Changes to a minibinder against a superoxide dismutase

The target is superoxide dismutase from Bacteroidales.

Target sequence: MKHELPKLPWQADALTGAISATTIDFHYGKHTRTYLENVDKLAAETPLSELPLDGIVRVADGALLNNAAQAWNHLFYFDALSPSPKPASDKAFLAAVERCFGSVDVLKTKMEQSGAALFGSGWTWLVADSDNHLMVINTPDADTPLRMDGLHPLLCIDVWEHAYYLDYQNRRADYLHNIWNVVDWEVVERRFSGK

Starting minibinder: MLSAEERLTLAEAYLAYRQIRRAAYDDFKRRHGDDATFEELEAYIDRFLEDHGDPLGDFDDFDPDQIEYLMFLMSFNDYELAELLLRLRR

Computed backbone of the complex, before any changes:
């Protein structure tokens, strides 16, 4: 199975103000593409080559797992970005946010705090458990909640330096604060409903 | 296109940058514990980089070849970056 990079539904410069076109060209056009190409190369001549990307992430190890998880995490991240993002409006999702955090603004602040405090490179996540309890968690490097039983990822924000350094240098917290201008909560709500 | 020497220099600067950020994080955690805000942590890291000298220097001085190689380096975690540097130093 060949894992091709999906075409983004927006132009590389569409997220300017939060994420530059240059960052999108490198991060999506090169890094995410390279992770997918490495998956195809590393899975070749193995039974795992027949699996979709999320299937590989759930069962692989070593270099194949690292590349498949990074590819999956990046696709998940970019899928939630939009130049015309919708605010959270779904009643069930908002009720879960209110119960767990108090408000969407508190949830955003919690994710900013968590992502800024993550040592090194990795990802900050909004996840749900089977009881619709929402949590903010971090994963180092290529780790992913896809490998964690009972956790359903809803949103991730990439805090690897390649996600923000060209635009923000060492100021990860500014990146995390500005990303909300391009995060589409309608995507997050669909993920919540479809879990 | 960066020479082998230029690639090594940039890779060493990036490693040093990550090491200084690590030191700043550890120093902040030792002084303030886990209760401080992320704004306090970021401000501390900024001052720490200023005080020690940012090994990546002024980003405005980077040319397109340096930016491309830096973005490549930024796909590596600390362990992978250390392995890359061993290969480059030969």

All structures and outcomes here are computed predictions, and none has been tested by experiment.

1. Applied to the starting design, our template, R21M, M71T and M74R were expected to hurt badly. In helix 1, R21 had formed a salt bridge with target E161, which methionine cannot do. In helix 3, M71 and M74 had both rested against target H162. Now the binder sat differently, with T71 against the target's H177 and R74 paired with its D174.

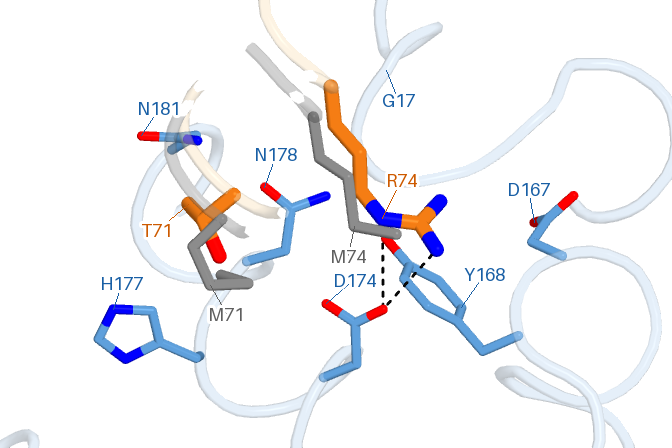
M74R and M71T near target Y168, D174, H177 and N178, with the old binder overlaid on the new pose, old side chains gray, new ones orange and target residues blue. Only one of the repeated predictions is pictured each time, with dashes for its possible hydrogen bonds; the text goes by what most predictions agree on, which may be fewer bonds.

2. Y17F, F38L and E80D were also expected to hurt greatly. F17 still lay against target Y165 and added N170. In helix 2, the smaller L38 kept target A116 and A173 but let go of E112 and Q113, while position 80 had hardly been involved. These modest differences did not explain so large a drop.

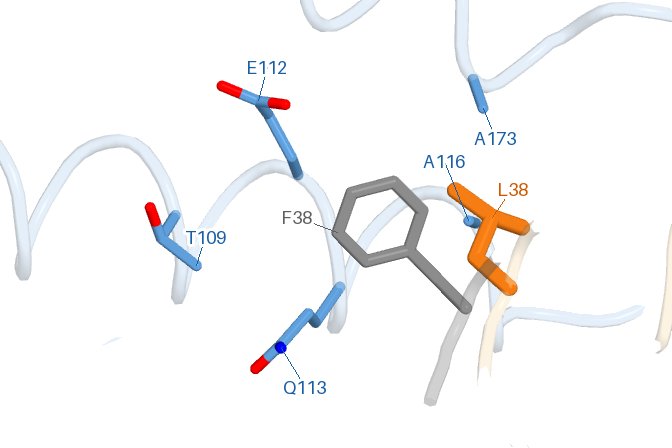
F38L with target E112, Q113, A116 and A173.

3. With D46F, E68Q, F72Y and M74R, the expected harm was again large. No reliable binding arrangement emerged. The changes removed the carboxylates through which D46 had hydrogen-bonded to target N170 and E68 had paired with target K30. M74R, shared with variant 1, was a suspect, though never tried alone.

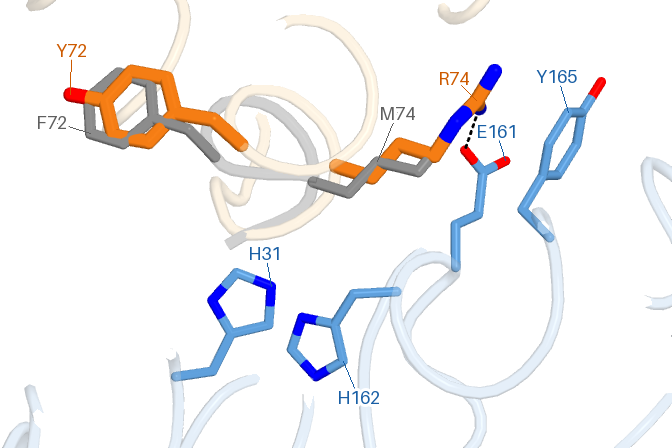
M74R and F72Y with target H31, E161, H162 and Y165.

4. Y14F, F38W, L56I and L70M were expected to make little difference. F14 settled against target E161, and the bulky W38 fitted beside target Q113, A116 and A173. Loop residue I56 stayed on target Y165, whereas M70 left it. The template stood.

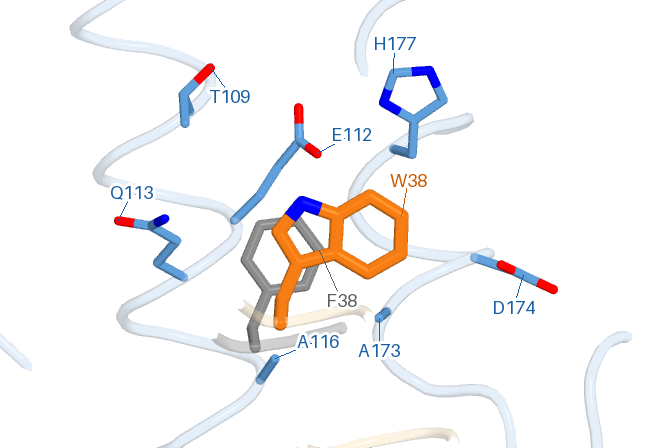
F38W with target Q113, A116 and A173.

5. No real effect was expected from E68D, S75M and N77M. The shorter D68 preserved the salt bridge to target K30. M75 reached target H31, T34 and Y35, and M77 traded a hydrogen bond to target D141 for broader packing. More nonpolar contact brought no evident benefit, and the template stayed.

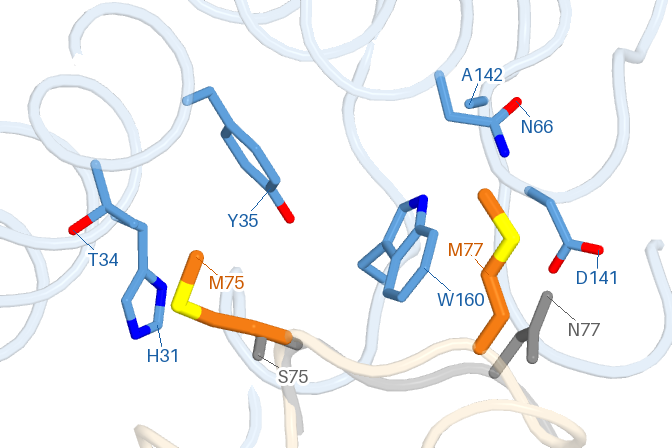
N77M and S75M with target H31, T34, Y35, N66, D141, A142 and W160.

6. F38L, E42K and I67W were expected to hurt. In helix 2, K42 gained a salt bridge to target D174 but gave up the glutamate's hydrogen bonds to the backbone of target R172 and A173, perhaps a poor exchange. L38 also lost target Q113 and A116, and W67 lost target F26.

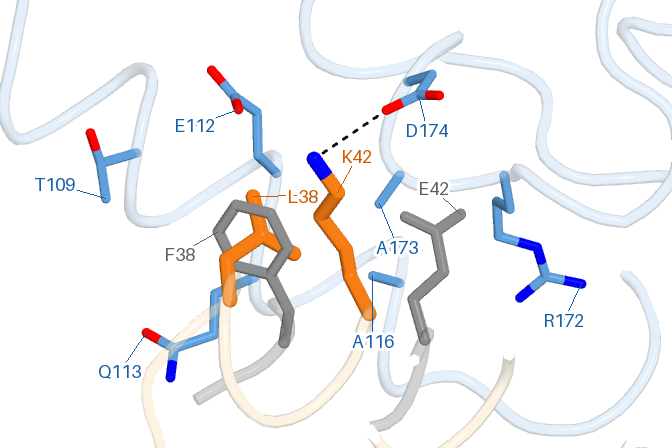
F38L and E42K with target E112, R172, A173 and D174.

7. The prediction for Y25H, F72W and F76M was essentially unchanged, so the template stayed. In helix 1, histidine took over the tyrosine's roles, lying against target F119 and hydrogen-bonding to the backbone of target A117. Positions 72 and 76 only grazed the target, before and after.

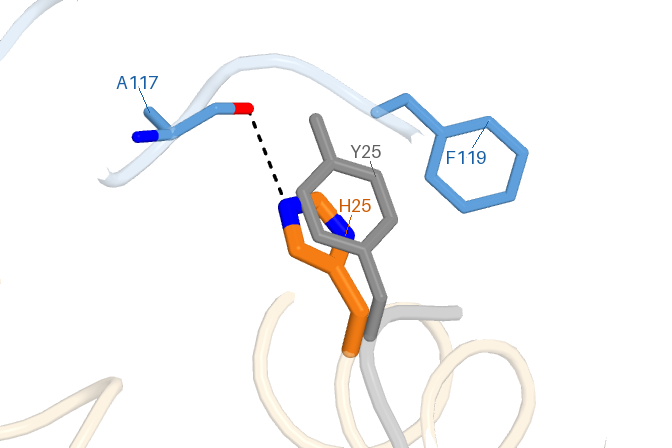
Y25H with target A117 and F119.

8. R21H, L41M, L49Y and L56V were expected neither to help nor to hurt. H21 lost the salt bridge to target E161, but binder R18 came against that residue and D54 hydrogen-bonded to target Y165 and Q169, possibly compensating. M41 met target A117, while Y49 and V56 kept their predecessors' partners. Nothing was carried forward.

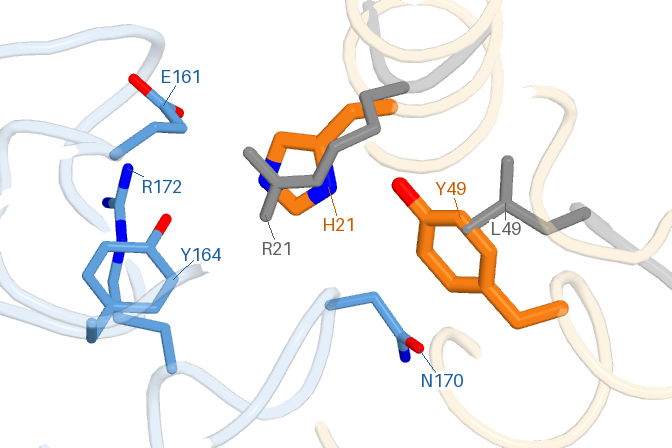
R21H and L49Y with target E161, Y164, N170 and R172.

9. R21K, R22M, F38L and M71S likewise left expectations, and the template, where they were. K21 kept the bridge to target E161, and M22 stayed on target F119. S71 shed much of the methionine's packing but added a hydrogen bond to target H31. Since F38L was tolerated here, it seemed an insufficient explanation for variants 2 and 6.

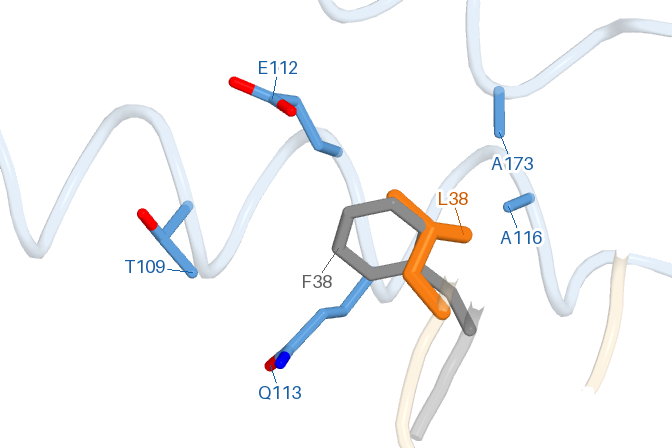
F38L with target E112, A116 and A173.

10. For R22F, L49I and F72L, the expected effect was neutral, and none was kept. F22 lay on target F119, as arginine and methionine had, suggesting that this contact needs nonpolar surface more than charge. I49 drew back from target N170, and L72 remained peripheral.

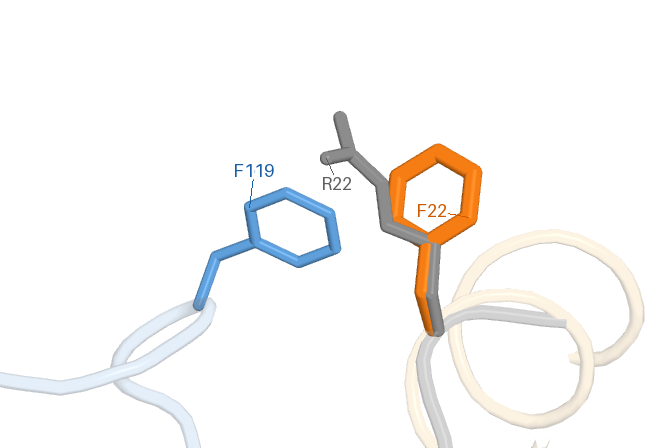
R22F with target F119.

11. Together, R21K, K29F and M71E were expected to help, and this variant became the template. K21 held the bridge to target E161, and F29, in helix 1, now brushed target A117. E71 kept the packing on target F26 and L166 and added a hydrogen bond to target H31, while binder S75 bonded to H31 and H162. Polar partners plausibly suit these histidines, although similar bonds had brought no gain in variant 9.

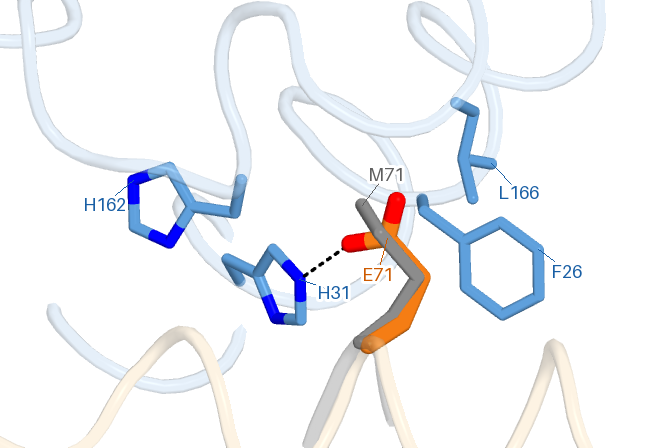
M71E with target F26, H31, H162 and L166.

12. Y17H, F38P, E42D and I67V were expected to help further, and all four entered the template. Near the start of helix 2, where proline is easily accommodated, P38 touched target Q113, A116 and A173. D42 recovered hydrogen bonds to the backbone of target R172 and A173, which E42 had lacked in the outgoing template. H17 stayed on target Y165, and V67 on target L166. A better seating of helix 2 may have outweighed contacts lost at binder positions 46, 49 and 56, but no change was isolated.

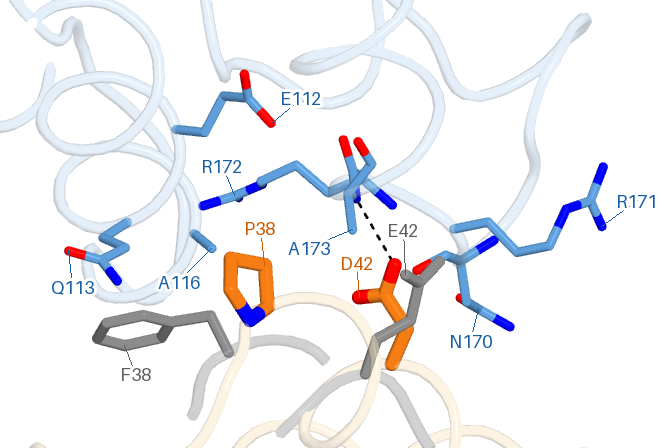
E42D and F38P with target Q113, A116, R171, R172 and A173.

13. Against that template, A36Q, T37S and D78E were expected to do little and were not kept. Loop residue Q36 merely skimmed target Q113, and S37 made no lasting contact. In helix 4, E78 stayed at the edge of target F119, as the aspartate had.

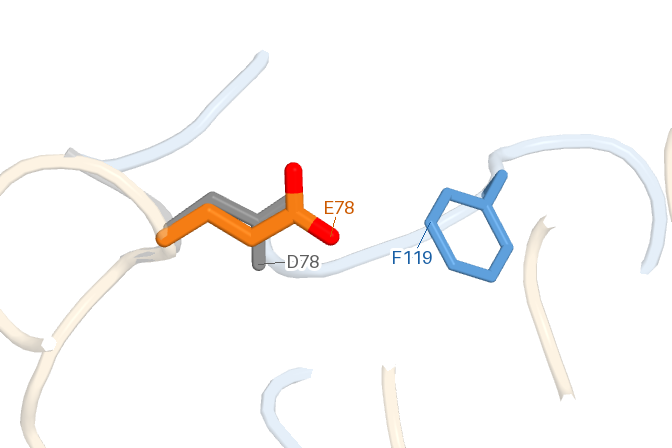
D78E with target F119.

14. D34T, D46E, D78E and R90Q also brought no expected gain or loss. The longer E46, in helix 2, reached target N170 with a hydrogen bond, apparently worth little overall. Positions 34 and 90 stayed off the target, and 78 remained marginal. The template was retained.

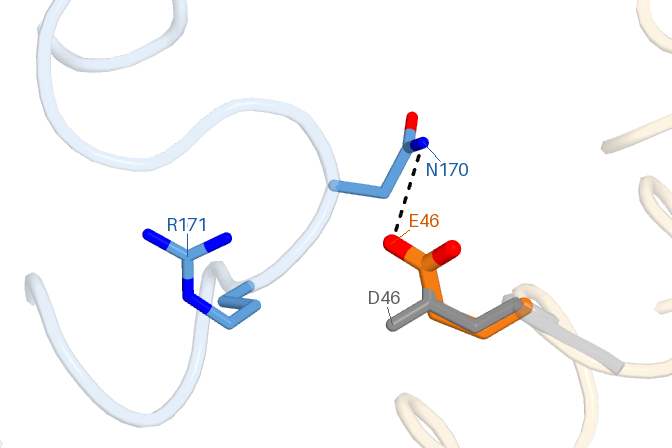
D46E with target N170 and R171.

15. The outlook for E39F, D46E, E68D and E71M matched that of the template, which stayed. F39 spread from target A173 onto D174 and H177, E46 only grazed target R171, and D68 still paired with target K30. With methionine back at 71, its side-chain bond to target H31 disappeared, as did the bonds from S75. This argued against crediting glutamate alone for variant 11.

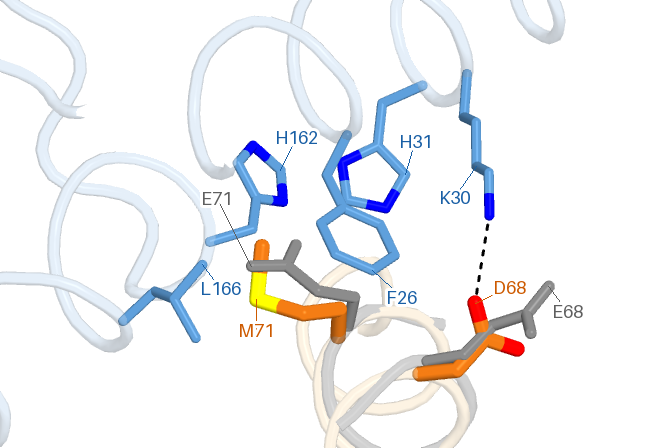
E71M and E68D with target F26, K30, H31, H162 and L166.

16. Y14R, Y25D and N77R were expected to hurt severely. Y14 had hydrogen-bonded to target E161, Y25 had rested on target F119, and loop residue N77 had bonded to target D141. None of the replacements held a contact, and the binder shifted, also separating K21 from target E161. A small, charged aspartate probably made a poor partner for the F119 ring, but the blame could not be apportioned.

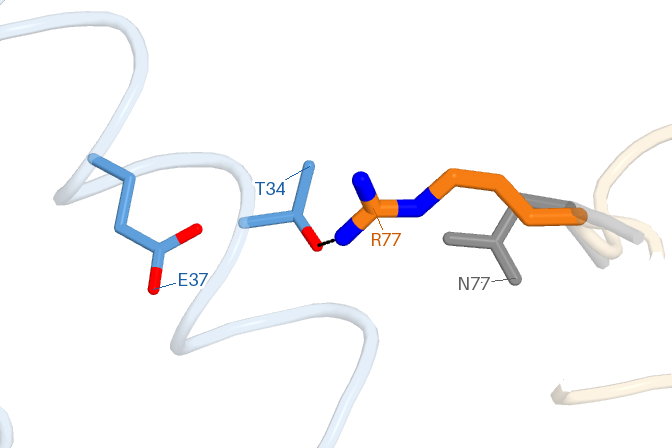
N77R near target T34 and E37, with the old binder overlaid on the new pose.

The best design was variant 12, carrying Y17H, R21K, K29F, F38P, E42D, I67V and M71E. It was expected to improve on the start, and its interface was modelled with confidence.

Final sequence: MLSAEERLTLAEAYLAHRQIKRAAYDDFFRRHGDDATPEELDAYIDRFLEDHGDPLGDFDDFDPDQVEYLEFLMSFNDYELAELLLRLRR

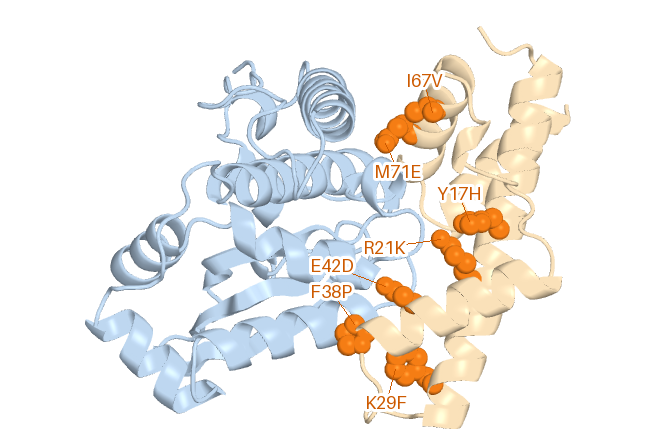
The final complex, with the target pale blue, the binder pale orange and side chains that differ from the start as orange spheres.

So what does this target want? In binder helix 1, the predictions favor lysine or arginine at 21 facing target E161, a ring at 17 against target Y165, and a ring at 25 beside target F119. In helix 2, they favor compact proline at 38 together with aspartate at 42, which accepts hydrogen bonds from the backbone of target R172 and A173.

Binder F59 and M74 provide nonpolar cover for target Y165, with M74 also meeting E161 and H162. Either acid at 68 suits target K30. Glutamate at 71 with serine at 75 suits target H31 and H162, although methionine also serves at 71.

The predictions disfavor the combinations containing arginine at 74, lysine at 42, or charges at 14, 25 and 77 together. Extra bulk at the margins brought no expected benefit. Because changes always came in groups, these preferences remain inferences.